# Fitting a nanobody to a strand and a helix

A protein surface that offers bare backbone next to polar side chains poses an awkward chemical problem. Water already satisfies these groups, so a binder has to repay the hydrogen bonds it displaces while finding enough nonpolar surface to bury. The site here, a strand and its neighbouring helix on an HMA domain-containing protein from Cytophagales, is of that kind. All structures and outcomes below come from computation, and none has been measured.

The target sequence: METLNFKTNLRSSEAILAVTQPLNAIDHIDGWNVDTDHPDRLLTVQTTDNRIAEQVKQAVAQAGYTAELVQPDA

The starting nanobody: QLQLVESGGGLVQAGGSMRLSCAASGTASVSEMGWHRQAPGKQRELVAKIFGGNPDYDDSVKGRFTISRDNTKNTVYLQMNSLKVEDTAVYYCAAWASDNFNRKYWGQGTQVTVSS

A model of the two together, with the target as the first chain:
Amino acid sequence: METLNFKTNLRSSEAILAVTQPLNAIDHIDGWNVDTDHPDRLLTVQTTDNRIAEQVKQAVAQAGYTAELVQPDA
Amino acid sequence: QLQLVESGGGLVQAGGSMRLSCAASGTASVSEMGWHRQAPGKQRELVAKIFGGNPDYDDSVKGRFTISRDNTKNTVYLQMNSLKVEDTAVYYCAAWASDNFNRKYWGQGTQVTVSS
């Protein structure tokens, strides 16, 4: 189980509703949440396969929003 | 927390019908329910899902399968008509539910075998 975090522009409940079905369609996601109170509107994704970051970005993009993977410090 | 209990699988002849049921129990609020299947040697694939009263089907089952949901019982049904040998698979109930976090839950699966 790994956790991926994305900076997003998901600012409203309407935005979250729009990404819900696209995110739910990704098979390797065990869970997700959007913290709309966070300045970056963080999308947290729990997964068994950390290679799904591009699928998450594309799912959010298909709904008309953006997601950018938060990289750990080098 | 959510538990999914499937029932209704078994053996059926081609052209026949079968109804699967899946009851969800627990404290999480269920938003989407659906059915997936996995045939031997293949990846698990979506069969049907229902979200907000709106069903969605894989093309291979449209017109033959019907998904429905009883929200008062948190139970989803899959009515399978005109069954074909290629429908043979383990069928898994799946649900998205939330308490603090949106989580995907899976049932243990039920075998459906369609004989010619």
């Amino acid at each position: 189980m790994e956790t991926l975090n994305f900076k997003t522009n998901l600012r409203s409940s309407e935005a979250i509703l729009a990404v819900t079905q696209p995110l739910n369609a990704i098979d390797h996601i065990d869970g997700w949440n959007v913290d709309t109170d966070h300045p970056d509107r963080l999308l947290t994704v729990q997964t068994t396969d950390n290679r799904i970051a591009e699928q998450v970005k594309q799912a959010v993009a298909q709904a008309g929003y953006t997601a950018e993977l938060v990289q750990p410090d080098a | 927390q959510l538990q999914l209990v499937e029932s209704g699988g078994g053996l059926v002849q081609a052209g026949g019908s079968m109804r699967l049921s899946c009851a969800a129990s627990g404290t999480a609020s269920v938003s989407e329910m659906g059915w997936h299947r996995q045939a031997p040697g293949k990846q698990r694939e979506l069969v049907a899902k229902i979200f907000g009263g709106n069903p969605d089907y894989d093309d291979s089952v449209k017109g033959r399968f019907t998904i429905s949901r009883d929200n008062t019982k948190n139970t989803v049904y899959l009515q399978m008509n005109s069954l074909k040998v290629e429908d043979t698979a383990v069928y898994y109930c799946a649900a998205w539910a939330s308490d603090n976090f949106n989580r995907k839950y899976w049932g243990q699966g039920t075998q459906v075998t369609v004989s010619s």

Numbering runs sequentially along each chain, without an antibody scheme. At the start, the binder's CDR3 loop lies along the target strand from Asp30 to Asn33, while CDR2 meets the helix. Each step makes one replacement in the template, meaning the best design so far.

## What does F51I do in CDR2?

F51I ranks worse than the starting template. The binder's Phe51 rests against Gln21 on the target helix, whereas the isoleucine variant cannot be placed reliably on the target. A flat ring probably covers the glutamine better than a shorter, branched side chain. Phe51 stays.

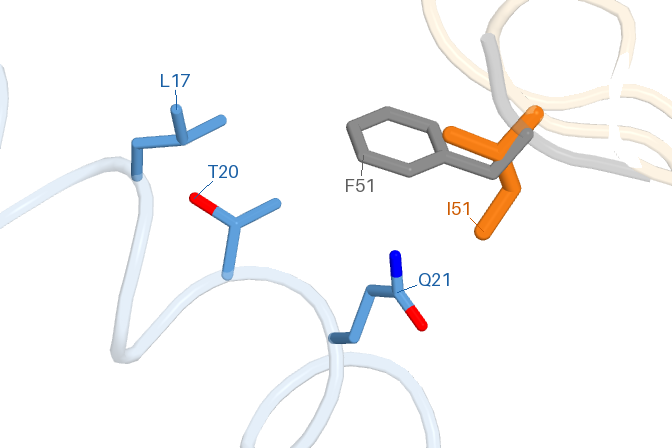
F51I is shown with the old side chain in gray, the new one in orange, and target Leu17, Thr20 and Gln21 in blue. In every panel, a dashed line is a polar contact in that particular model; the discussion ignores those that don't recur across predictions.

## How does E32H fare in CDR1?

This variant is expected to be a weaker binder, so Glu32 is kept. The glutamate has no consistent target partner in the starting model, yet histidine leaves the binding geometry uncertain. The contacts do not explain this result.

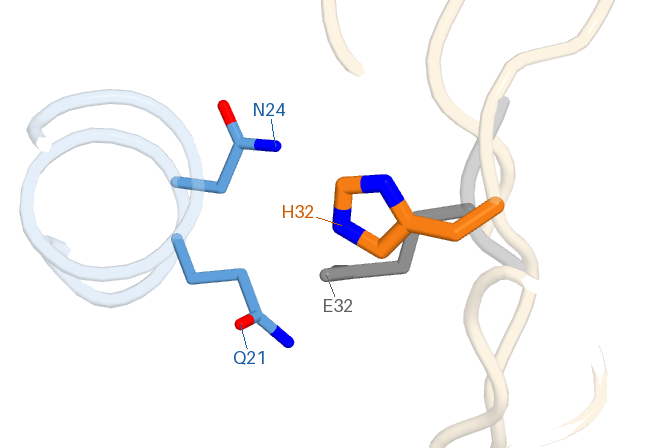
The E32H variant is laid onto the template's pose, beside target Gln21 and Asn24.

## What follows from N102H in CDR3?

N102H ranks about level with the template and is not adopted. The binder's Asn102 lies against target Trp32, pairs with it backbone to backbone, and adds a side-chain hydrogen bond to that same backbone. Histidine preserves the packing and pairing. The side-chain bond disappears, as does one between binder Arg103 and target Gln46, suggesting that neither is essential in this template.

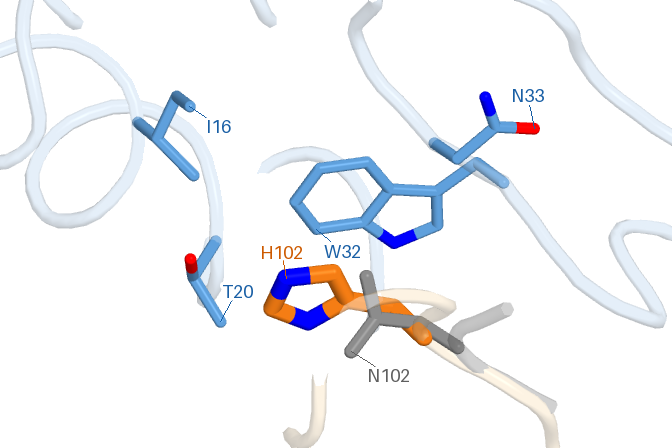
N102H appears with target Ile16, Thr20, Trp32 and Asn33.

## And N102F, at the same position?

With phenylalanine, the design ranks worse, and Asn102 remains. Asparagine's hydrogen bonds to target Trp32 give way to a complex with no dependable arrangement. Phenylalanine is larger than histidine and its ring has no polar atoms, either of which could matter beside exposed backbone.

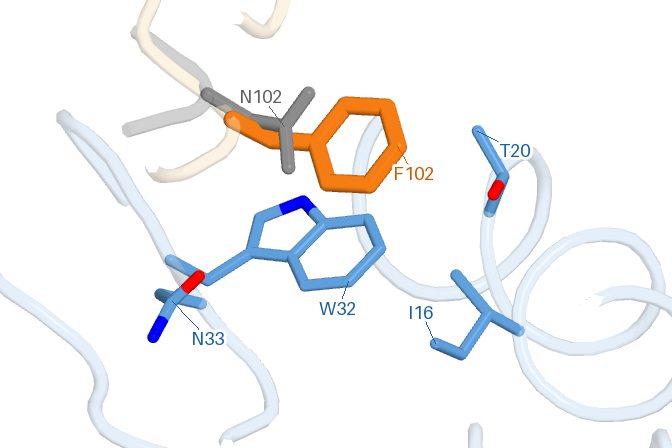
N102F is drawn near target Ile16, Thr20, Trp32 and Asn33.

## Where does N102Y rank?

Tyrosine ranks worse than the template too, and is dropped. Where asparagine pairs with target Trp32, the model again offers no trustworthy fit. A hydroxyl at the far end of a bulky ring seems a poor substitute for polarity close to the main chain.

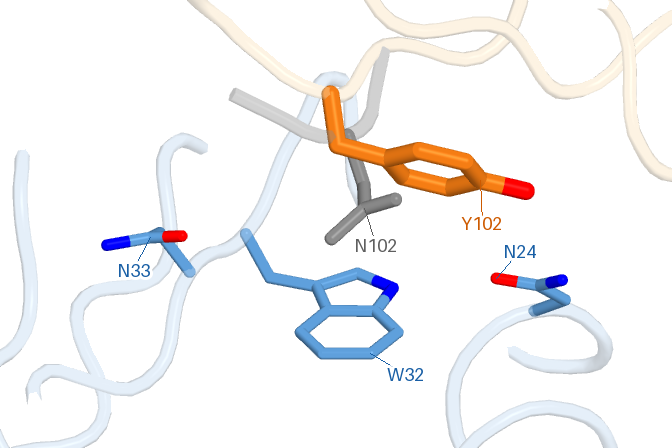
The N102Y variant is overlaid on the template's pose, with target Asn24, Trp32 and Asn33.

## What happens next door with F101L?

F101L is predicted to weaken binding. The binder's Phe101 spreads over target Gly31, Trp32, Asn33 and Gln46, while the leucine variant finds no convincing placement. Glycine leaves an open patch on a strand, which a flat ring plausibly covers better than a forked side chain. The template keeps Phe101.

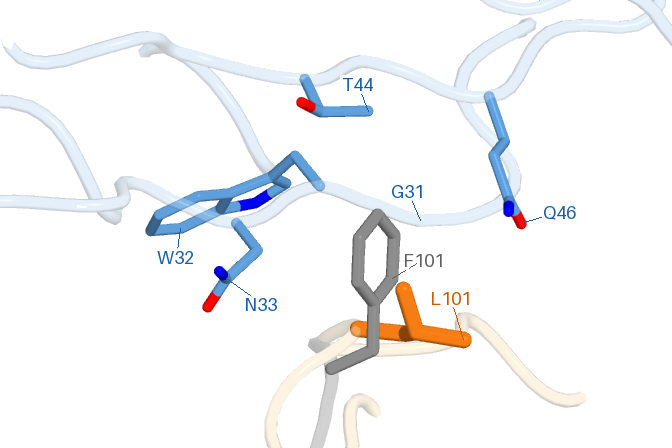
The F101L variant is laid onto the template's pose, among target Gly31, Trp32, Asn33, Thr44 and Gln46.

## How does CDR3 respond to N100Q?

The design ranks worse with glutamine, which is set aside. The binder's Asn100 only grazes target Asn33, yet lengthening it by one methylene leaves the complex poorly defined. With so little direct contact, the cause may lie within the loop.

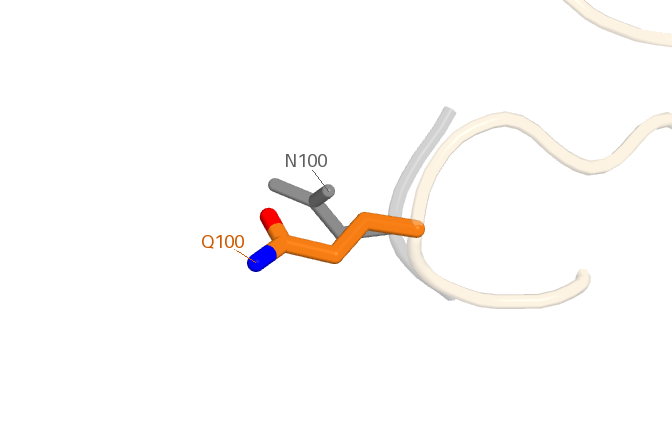
N100Q is shown with no target residue near enough to draw.

## How does it respond to N100G?

N100G ranks far better and becomes the template. Glycine, like the asparagine before it, merely brushes target Asn33, so contacts do not account for the gain. Glycine takes little room and allows backbone angles that other residues resist. It may let CDR3 turn with less strain, which would also fit glutamine's poor showing.

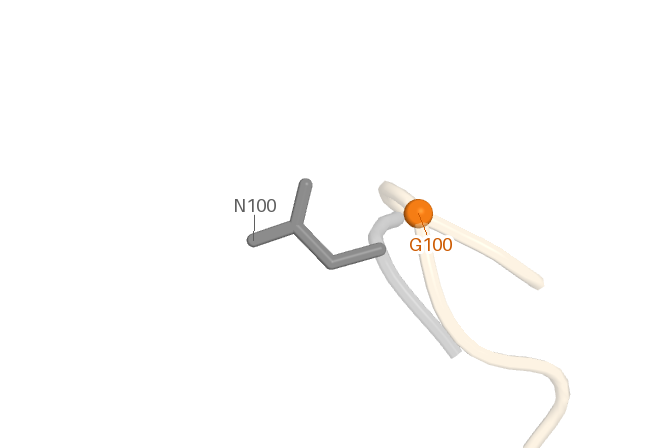
N100G is shown without target residues, as none lies close enough.

## What does N102L do in this template?

Leucine is expected to make a far weaker binder, so Asn102 stays. The backbone pairing and packing with target Trp32 survive, but the side-chain hydrogen bond is lost. Histidine loses that bond without evident cost, though in the earlier template, so the bond alone is a doubtful explanation. Together, the variants suggest a preference for a fairly compact, polar side chain.

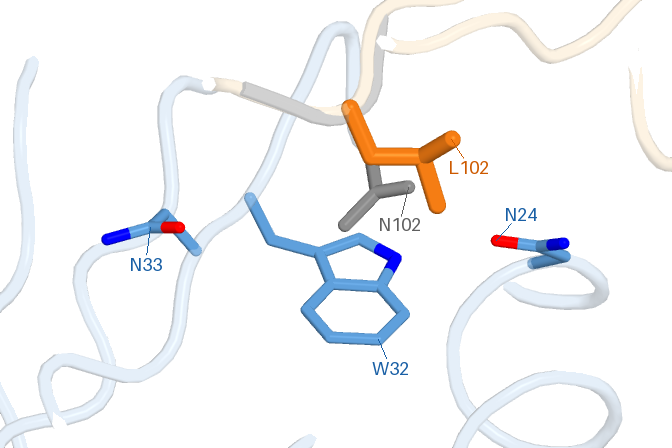
N102L sits beside target Asn24, Trp32 and Asn33.

## What comes of S98Y in CDR3?

S98Y ranks better and joins Gly100 in the template. The binder's Ser98 makes no lasting contact, while tyrosine just reaches target Asn33. That is too faint a touch to explain the gain with confidence. The ring may also help support the loop's shape.

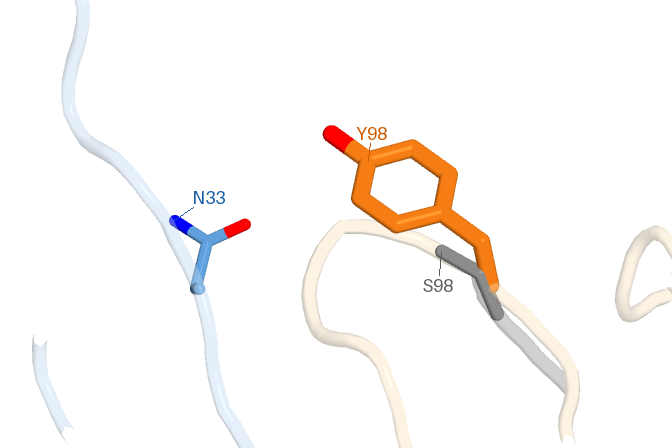
S98Y is pictured with target Asn33.

## How does F101M compare?

Methionine ranks worse, leaving Phe101 in place. In the current template, this ring covers target Thr44 as well as Gly31, Trp32, Asn33 and Gln46. Methionine loses Thr44 and keeps the others. Since leucine also falls short, the patch appears to favor a broad, rigid face over hydrophobicity alone.

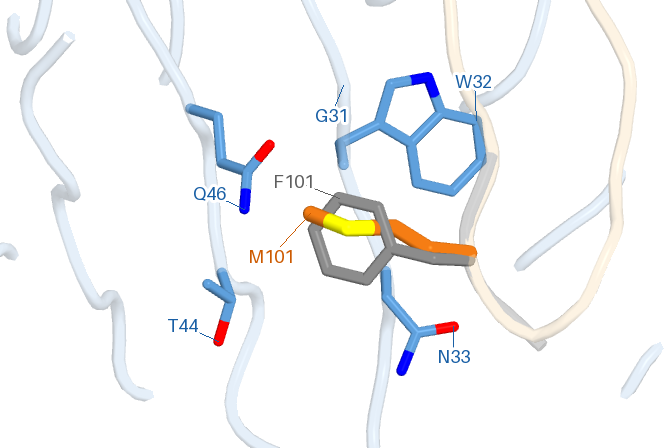
F101M is shown against target Gly31, Trp32, Asn33, Thr44 and Gln46.

## What is the effect of W96A?

The alanine variant ranks far worse and is discarded. Trp96, in the binder's CDR3, spans the target from Asn24 on the helix, through Ile29 in a loop, to Asp30, Gly31 and Trp32 on the strand. With alanine, no reliable complex emerges. A methyl group presumably leaves most of this junction unfilled.

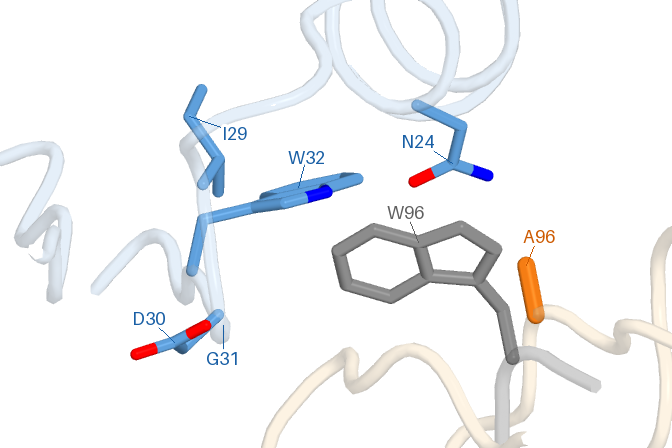
W96A appears among target Asn24, Ile29, Asp30, Gly31 and Trp32.

## What does S31Y change in CDR1?

S31Y is expected to give a stronger binder and is carried forward with Tyr98 and Gly100. The binder's Ser31 has no regular partner on the target, but tyrosine leans against Thr20 on the helix. Its longer reach likely adds useful packing, since threonine offers a methyl group as well as a hydroxyl.

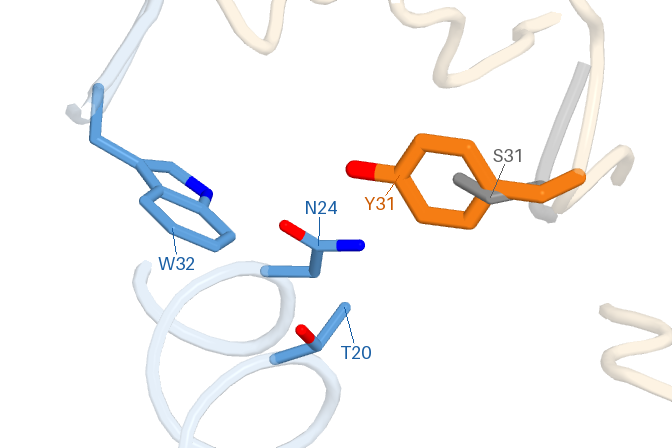
S31Y is drawn with target Thr20, Asn24 and Trp32.

## What if Y31F removes the hydroxyl?

Y31F ranks far worse, and Tyr31 is retained. Both rings lie against target Thr20, so the contacts leave this large difference unexplained. The hydroxyl may suit the polar, partly wet surroundings, although no hydrogen bond from it to the target is seen.

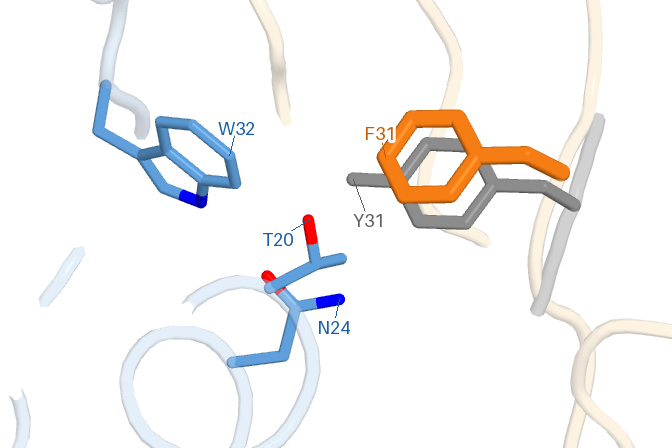
Y31F lies near target Thr20, Asn24 and Trp32.

## How does the ring swap W96Y turn out?

Predicted binding is far weaker with tyrosine, so Trp96 stays. Tyrosine still touches target Asn24 and forms a hydrogen bond to its backbone, and binder Lys104 gains one to the backbone of target Asp27. However, tryptophan's packing against target Ile29 through Trp32 is gone. Read alongside alanine, this suggests that broad coverage is worth more here than the added hydrogen bonds.

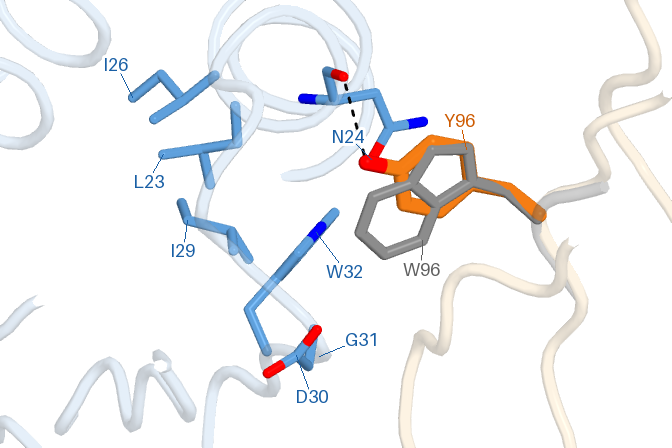
W96Y is shown with target Leu23, Asn24, Ile26, Ile29, Asp30, Gly31 and Trp32.

## Where does K104R leave the design?

The ranking is essentially unchanged, and the template keeps Lys104. This CDR3 lysine rests against target Asp30 and pairs with its backbone. Arginine holds the pairing, loses the packing, and adds hydrogen bonds to the backbone of target Asn24, Ile26 and Asp27. Those bonds may only repay the cost of shedding water and immobilizing a long side chain.

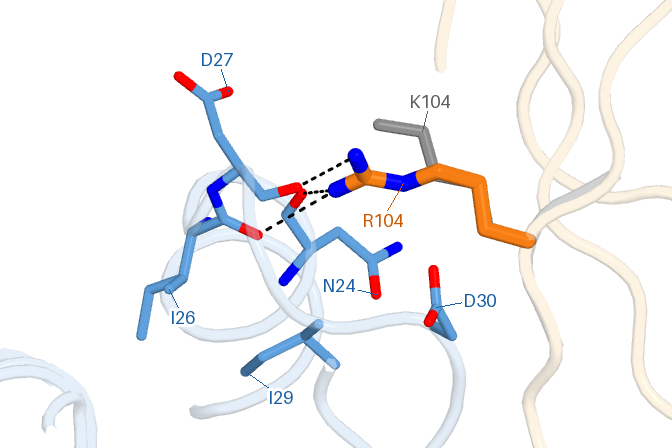
K104R is seen beside target Asn24, Ile26, Asp27, Ile29 and Asp30.

## What happens when Y31N trades a ring for an amide?

The design ranks far worse, so Tyr31 remains. Asparagine gives up the packing against target Thr20 and instead forms a hydrogen bond to target Asn24. With serine, phenylalanine and asparagine all below tyrosine, the position seems to want both a ring and a polar tip.

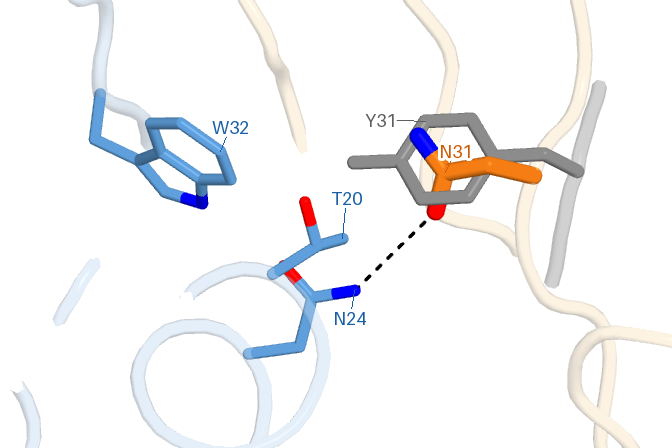
Y31N appears with target Thr20, Asn24 and Trp32.

## What does the reversal G100N do?

Restoring asparagine is expected to make a far weaker binder, and Gly100 is kept. Glycine's light touch on target Asn33 is lost, and the nanobody shifts on the target. This supports the inference that the position acts through loop shape, even with both new tyrosines present.

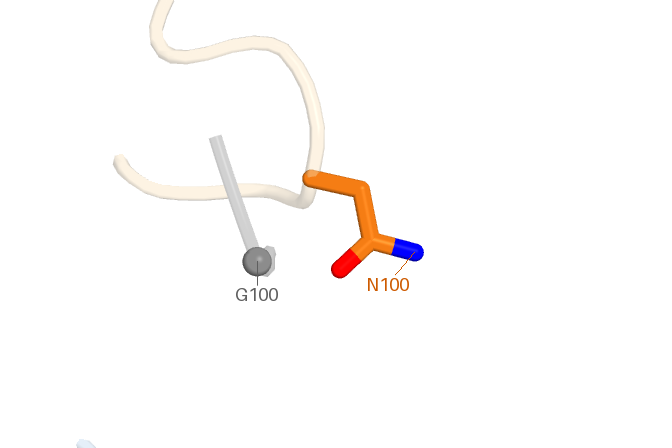
G100N is shown with the template laid onto the variant's pose and no target residue close enough to draw.

## How does the charge swap E32K fare?

E32K ranks far worse and is not taken up. In this template, the binder's Glu32 forms a hydrogen bond to target Asn24, while the lysine variant has no well-defined placement. Lysine reverses the charge and cannot accept a hydrogen bond at its charged tip. Histidine also ranks worse in a template without that steady bond, so the negative charge may matter in its own right.

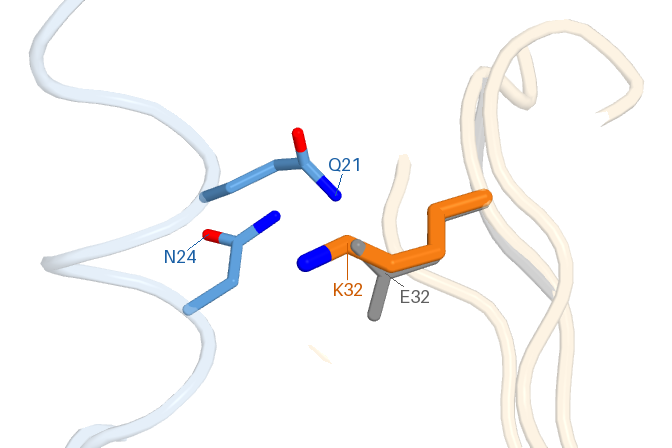
The E32K variant is overlaid on the template's pose, near target Gln21 and Asn24.

## S31Y, S98Y and N100G together

The best design overall carries S31Y, S98Y and N100G. It ranks far better than the start, and its interface is predicted with confidence.

The final sequence: QLQLVESGGGLVQAGGSMRLSCAASGTASVYEMGWHRQAPGKQRELVAKIFGGNPDYDDSVKGRFTISRDNTKNTVYLQMNSLKVEDTAVYYCAAWAYDGFNRKYWGQGTQVTVSS

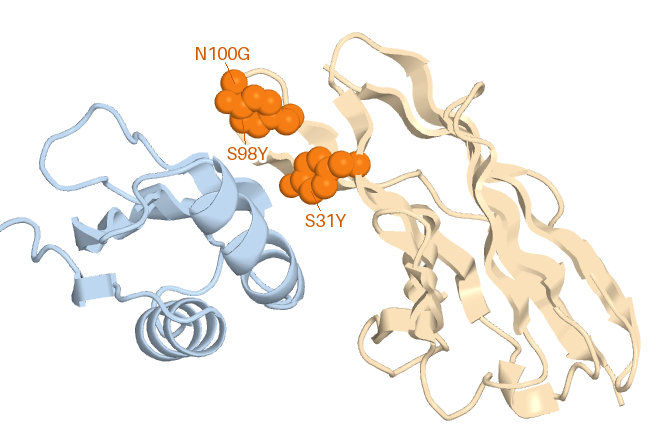
The whole final complex has the target in pale blue and the binder in pale orange, with S31Y, S98Y and N100G as orange spheres.

## What this target wants from a binder

The predictions favor a CDR3 that pairs with the target strand backbone to backbone, joining binder Asn102 to target Trp32 and binder Lys104 to target Asp30. Position 102 suits a modest polar side chain, and position 104 takes lysine or arginine about equally. Binder Arg103 adds a hydrogen bond to target Gln46.

Aromatic faces supply much of the modelled packing. The binder does best with tryptophan at 96 across the junction of helix and strand, and phenylalanine at 101 over target Gly31. On the helix side, binder Phe51 covers target Thr20 and Gln21, binder Tyr31 also meets that threonine, and binder Glu32 bonds to target Asn24. Glycine at binder position 100 and tyrosine at 98 are favored despite minimal contact.

The predictions argue against shrinking the ring at 96, using aliphatic residues at 51 or 101, or removing the ring or hydroxyl at 31. They also disfavor amides at 100, histidine or lysine at 32, and bulky hydrophobic residues at 102. Extra hydrogen bonds are not expected to compensate for lost aromatic packing on this surface.